# A nanobody against a DUF4926 domain-containing protein

An aspartate lies in a strand of the target, a charged side chain in a site otherwise rich in phenylalanine, leucine, valine and isoleucine. The target is a DUF4926 domain-containing protein from Comamonadaceae, and the binder is a nanobody (VHH).

Target sequence: MISTMPDWAKGVKLGDYLTVQQEFLTRGGEQGQVVLVNEEGAGIDFFCDVNGNPKGLPSIEFWEWGEIIPV

Starting nanobody: DVQLVESGGGLVQAGGSLRLSCAASGFTFSIFFMYWGRQAPGKGREWVSGINSNGGGTAYASSVKGRFTISRDNAKNTLYLQMNNLKPEDTALYYCARPGPDDSGYIVRYYWGQGTQVTVSS

Structure prediction before any mutation:
Amino acid sequence: MISTMPDWAKGVKLGDYLTVQQEFLTRGGEQGQVVLVNEEGAGIDFFCDVNGNPKGLPSIEFWEWGEIIPV
Amino acid sequence: DVQLVESGGGLVQAGGSLRLSCAASGFTFSIFFMYWGRQAPGKGREWVSGINSNGGGTAYASSVKGRFTISRDNAKNTLYLQMNNLKPEDTALYYCARPGPDDSGYIVRYYWGQGTQVTVSS
Repeated sequence: MISTMPDWAKGVKLGDYLTVQQEFLTRGGEQGQVVLVNEEGAGIDFFCDVNGNPKGLPSIEFWEWGEIIPV
Repeated sequence: DVQLVESGGGLVQAGGSLRLSCAASGFTFSIFFMYWGRQAPGKGREWVSGINSNGGGTAYASSVKGRFTISRDNAKNTLYLQMNNLKPEDTALYYCARPGPDDSGYIVRYYWGQGTQVTVSS
């Protein structure tokens, strides 16, 4: 049976960082920390990037696996 | 189970200081960003401050910047808020928060504690 979750995503864990692909207008190129993983995507907290640079007050969103890539 | 327990609130005169604590359990505290929010009577809940996993990245609402300091101790699973030069406008129920999934597993939201009351008299 073929999984809908890409193989690279099967190793994603809470606390990992992911990047939104550049073409998405709201968050293209932004990094955030994973707070949820399911078959369809990841919940990402965009408060800080992987380098610890804060981007404002809390903002968490759900992004599908096709919309996000490894950092 | 995830638990967040706030403490350290109380009654204080304007210009005074308080230090709030949030004891966390039921999850790996050190990997999550953590936040403080507050709710004054008759108002909506507003964000106050946030801190990243290792404590190096912090942000503050403009109304508290320069007066409040967020910190964390990952060895003790505890989040802190040092509040200095308190004003009557800071009177509110203060909550700590952790991001997490909703019941469906598709929508992220915040887990909130029960809150600790801060009352600042003039």

Residues are numbered sequentially along each chain, not by an antibody scheme. All structures and outcomes here are computed predictions, untested by experiment.

In the starting design, which is the first running best, CDR1 lies over that aspartate, target D45. CDR2 meets the loop bearing target F47 and C48, and CDR3 covers target strand residues L36 and I60.

## The CDR1 face and its surroundings

Trial 1 combines Y35K in CDR1 with S53D in CDR2. With both in place, the binder is predicted to hold the target far more loosely. Binder Y35 hydrogen-bonds to target D45 and rests against target F47 and P58, while binder S53 hydrogen-bonds to target Q33. The variant cannot be placed reliably. Lysine could pair with an aspartate but lacks a ring, and the new aspartate adds charge near an acidic site, so either change may be responsible.

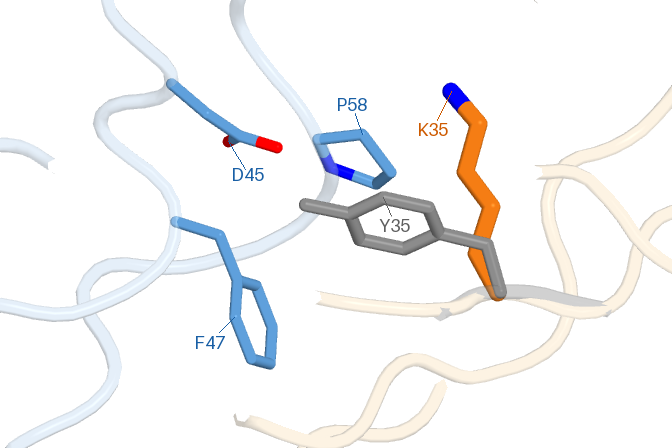
Y35K laid onto the earlier pose beside target D45, F47 and P58, with the old side chain gray, the new one orange and target residues blue. Dashes in these pictures mark polar contacts in a single prediction; a bond that most other predictions lack is treated as absent in the text.

Trial 2 makes G105Y in CDR3, and the variant is expected to bind about as well as the running best. The hydrogen bond to target N38 survives, plausibly because it uses the binder's backbone. The ring gains no steady partner, binder F32 loses contact with target V35, and the glycine stays.

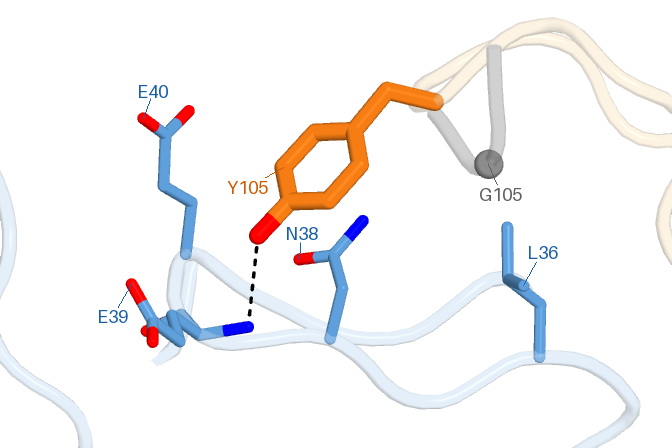
G105Y with target L36, N38, E39 and E40.

Trial 3 pairs F33D in CDR1 with A59G in CDR2. The predicted effect on binding is strongly negative. Binder F33 lies among target Y17, Q33, D45, F47 and C48, and binder A59 also touches that F47. No dependable complex emerges for the variant. Repulsion from target D45 and lost nonpolar contact are both plausible causes.

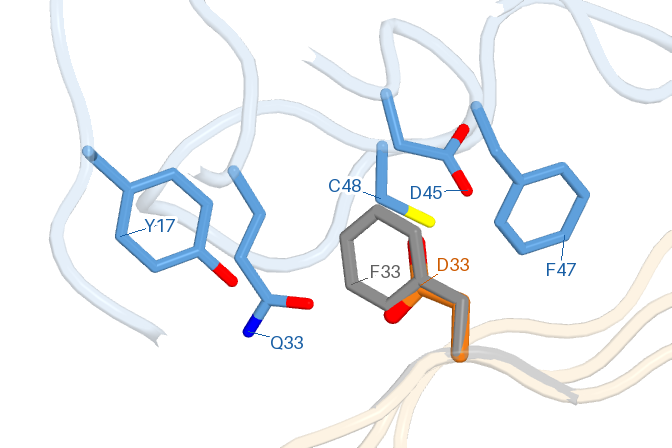
F33D laid onto the earlier pose among target Y17, Q33, D45, F47 and C48.

Trial 4 introduces I31H in CDR1, after which modelled binding is looser. Binder I31 leans on target L14 while its backbone hydrogen-bonds to target Q33. With histidine the binder's position becomes uncertain, perhaps because a polar ring suits the leucine less well than an aliphatic side chain does.

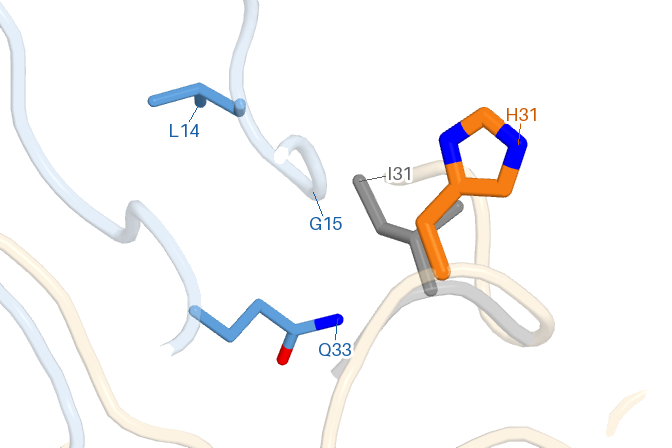
I31H with target L14, G15 and Q33.

## CDR3 over the strands

Trial 5 makes P101L and R109T, both in CDR3, and the variant is predicted to bind better. Proline at 101 touches target L36, whereas leucine also reaches target G43 and I60. Arginine at 109 only grazes target I60, and threonine has no lasting contact. Elsewhere, binder I31 gains target G15 and binder V108 loses target L36. The leucine's reach is a tempting explanation, but this trial cannot separate the two changes. Both enter the running best.

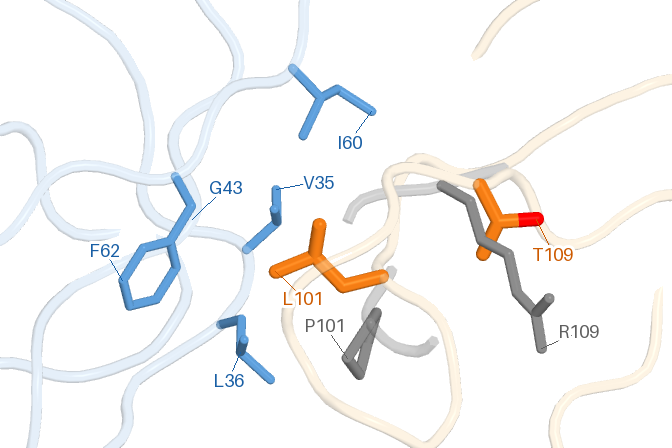
P101L and R109T with target V35, L36, G43, I60 and F62.

## Around target D45, F47 and I60

Trial 6 is Y35F, and its computed effect on binding is strongly negative. Phenylalanine keeps the ring that meets target F47 and P58 but lacks the hydroxyl that bonds to target D45. The binder no longer settles into a credible position, which suggests that this hydrogen bond anchors the interface.

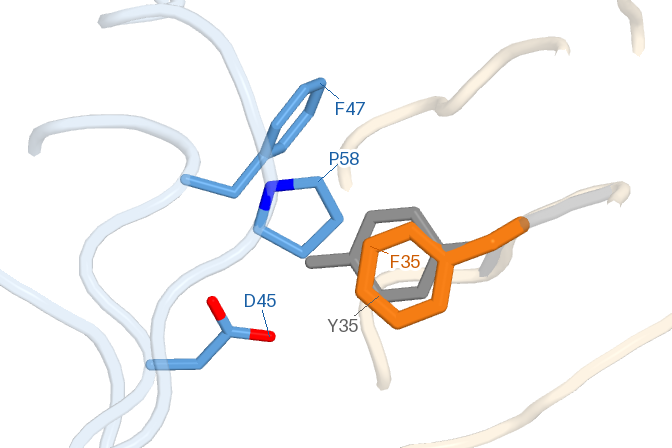
Y35F laid onto the earlier pose beside target D45, F47 and P58.

Trial 7 places G50F and G57A in CDR2. With these, the binder is expected to attach far more loosely. Both glycines skim target F47, and binder G57 also brushes target G52 and P54. The variant's placement is unreliable. There may be too little room for larger side chains, or the backbone may need glycine's flexibility at one of these positions.

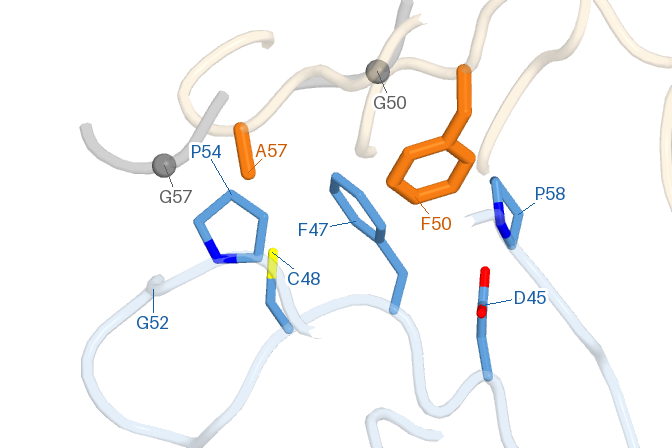
G50F and G57A with target residues including F47, G52 and P54.

Trial 8 joins F33N in CDR1 to V108I in CDR3, and the variant is predicted to bind worse. Asparagine retains target F47 but gives up the phenylalanine's contacts with target Y17, Q33, D45 and C48. Hydrogen bonds to target Q33 disappear from both this residue's backbone and binder S53. At binder position 108, isoleucine meets target I60 as valine does.

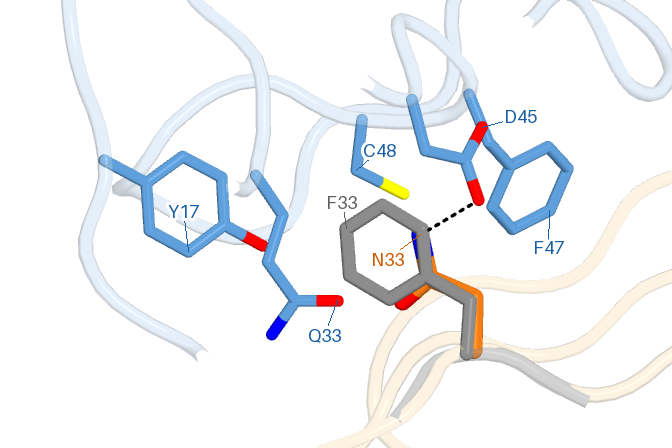
F33N with target Y17, Q33, D45, F47 and C48.

Trial 9 takes V108I alone, and the predicted effect is neutral. Either side chain rests on target I60, and the running best keeps valine. The loss in trial 8 therefore probably comes from F33N, at least in that sequence background.

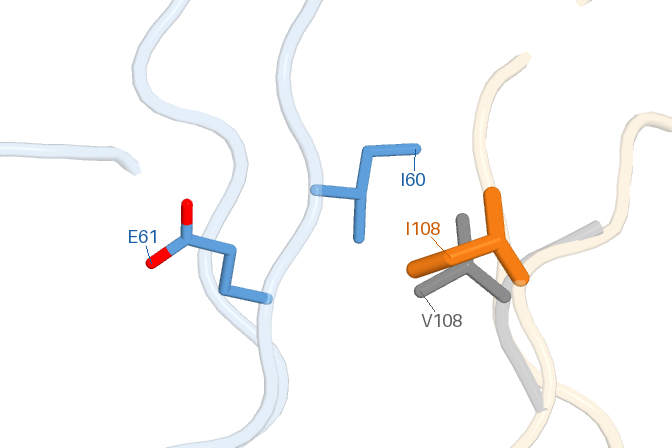
V108I with target I60 and E61.

Trial 10 combines F33P and V108L. Once both are made, modelled binding is far looser, with no trustworthy arrangement of the two chains. Proline removes the ring that spans target Y17 to C48, and it constrains a backbone that hydrogen-bonds to target Q33. Leucine may also fit target I60 differently from valine, so the blame cannot be assigned.

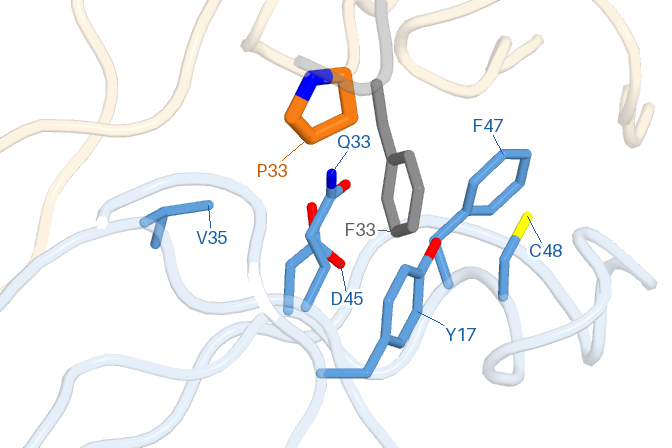
F33P with target Y17, Q33, V35, D45, F47 and C48.

Trial 11 makes F33Y in CDR1 and N52Y in CDR2, and the variant is expected to bind far worse. Binder F33 and N52 both touch target C48 in the running best, whereas the variant finds no clear position. Enlarging neighbours that share a partner may crowd this part of the site.

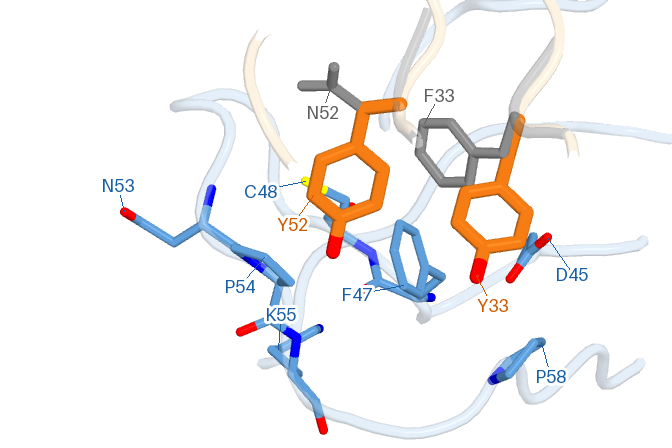
F33Y and N52Y laid onto the earlier pose, with target residues including D45, F47, C48 and P54.

Trial 12 is Y35M, whose predicted effect is strongly negative. Methionine offers neither a hydroxyl for target D45 nor a flat face for target F47 and P58, and the complex becomes uncertain. Lysine, phenylalanine and methionine all lack tyrosine's combination of ring and hydrogen-bond donor, which may be what this position requires.

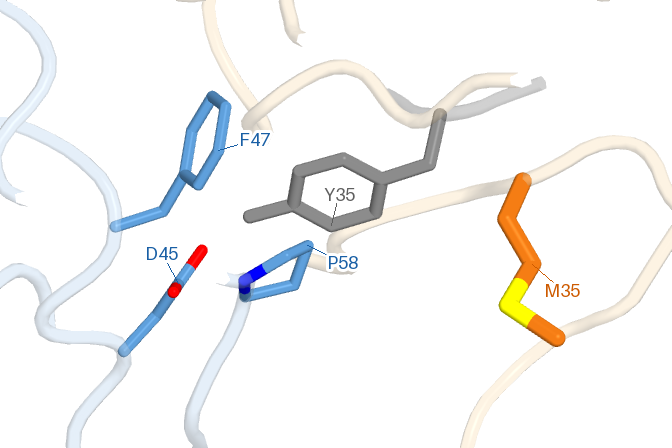
Y35M with target D45, F47 and P58.

## CDR3 and CDR1 beside target L36 and D45

Trial 13 makes L101P, restoring the proline, and the binder is then predicted to hold the target more tightly. Position 101 keeps target L36 but releases target G43 and I60. Binder Y106 gains contact with target N38 and E39, hydrogen-bonding to the latter, while binder I31 loses target G15. Proline may favor a loop shape that leucine does not.

This variant becomes the running best. It differs from the start only by R109T, so that change appears beneficial by itself, although its direct contacts do not explain why.

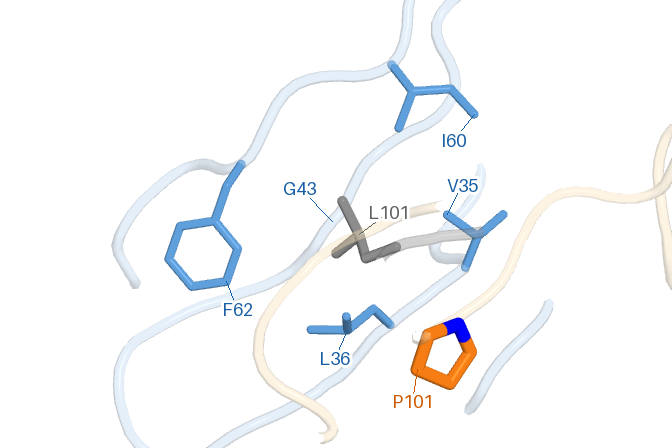
L101P with target V35, L36, G43, I60 and F62.

Trial 14 combines F33N and P101G, and the variant is predicted to bind better. The phenylalanine's broad contact gives way to an asparagine that touches target F47 and now hydrogen-bonds to target D45. Glycine at 101 only brushes target L36. Binder F32 regains target V35, binder N52 bonds to the backbone of target G52, and binder P99 shifts from target I60 to D45. Binder W47 loses target L57, and binder S53 loses its bond to target Q33.

In trial 8, with leucine at 101, the same asparagine makes no bond to the aspartate. Glycine may let the loops settle so that it can, but neither change is tested alone. Both are carried forward.

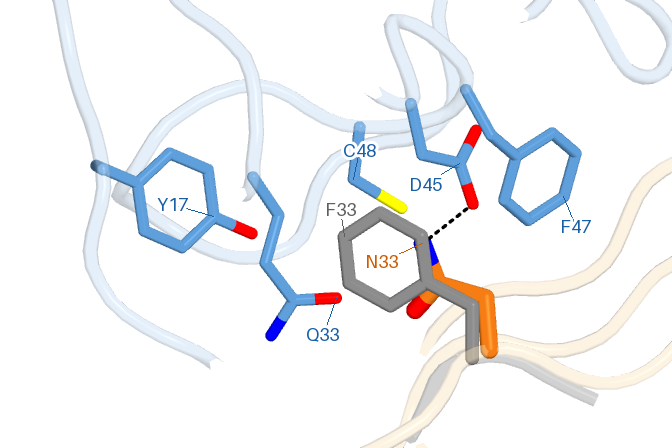
F33N among target Y17, Q33, D45, F47 and C48.

## The rim of the interface

Trial 15 makes I107D in CDR3, with a neutral effect on computed binding. Both side chains make only glancing contact with target L36 and F62, which may be why a charge is tolerated. The change is not kept.

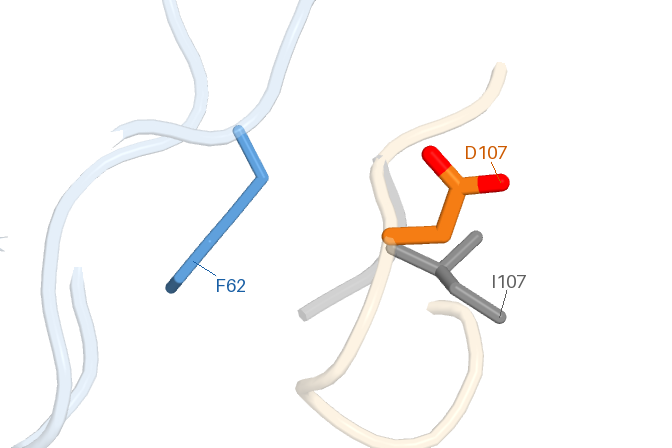
I107D with target F62.

Trial 16 pairs A59T in CDR2 with G105N in CDR3. With both, the binder is expected to bind much as before. Threonine keeps target F47, adds target P54 and G56, and hydrogen-bonds to the backbone of that glycine. Asparagine preserves the backbone bond to target N38 and adds contact with target E40. The added contacts bring no clear predicted gain, and neither change is kept.

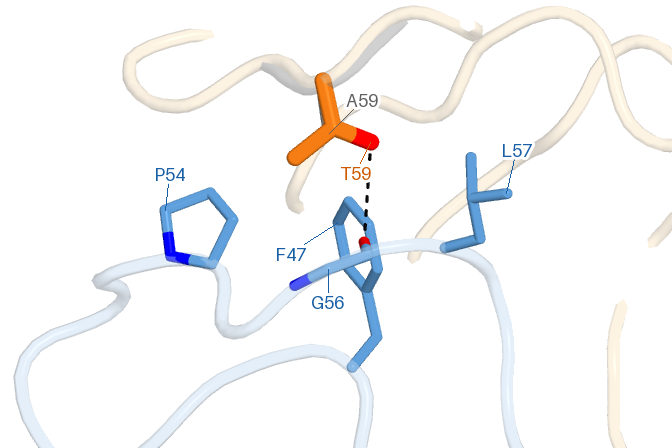
A59T with target F47, P54, G56 and L57.

## The whole interface

The best design overall comes from trial 14 and carries F33N, P101G and R109T. It is predicted to bind far better than the start, with moderate confidence in the modelled interface.

Final nanobody: DVQLVESGGGLVQAGGSLRLSCAASGFTFSIFNMYWGRQAPGKGREWVSGINSNGGGTAYASSVKGRFTISRDNAKNTLYLQMNNLKPEDTALYYCARPGGDDSGYIVTYYWGQGTQVTVSS

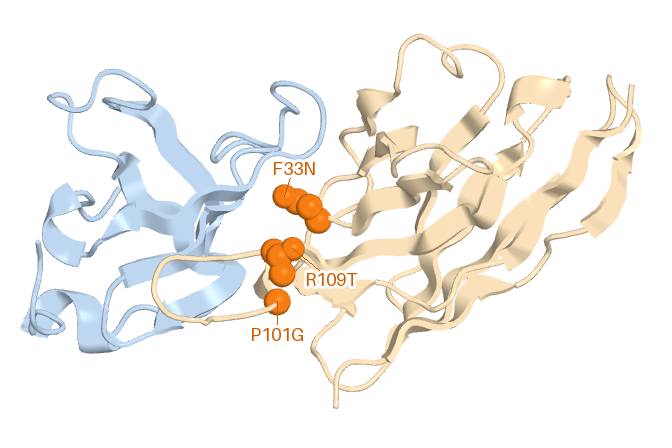
The final complex, with the target pale blue, the binder pale orange and the side chains that differ from the start as orange spheres.

The predictions favor a binder that offers hydrogen bonds to target D45 while covering target F47. Tyrosine at binder position 35 does both and is the clearest requirement. Position 33 can supply broad contact through phenylalanine or, in the design with glycine at 101, a further hydrogen bond through asparagine. Aliphatic binder I31 suits target L14, and valine or isoleucine at binder position 108 suits target I60. In the final model, binder V108 also reaches target L36 and F62, binder Y106 bonds to target E40, and the backbone of binder G105 bonds to target N38.

In CDR3, the predictions prefer threonine to arginine at 109 and designs with proline or glycine to those with leucine at 101, while 105 and 107 tolerate the substitutions tried. They argue against replacing binder Y35 or putting histidine at 31. On the less direct evidence of paired changes, they also disfavor aspartate or proline at binder position 33 and added bulk in CDR2 at 50, 52 and 57, facing target F47 and C48.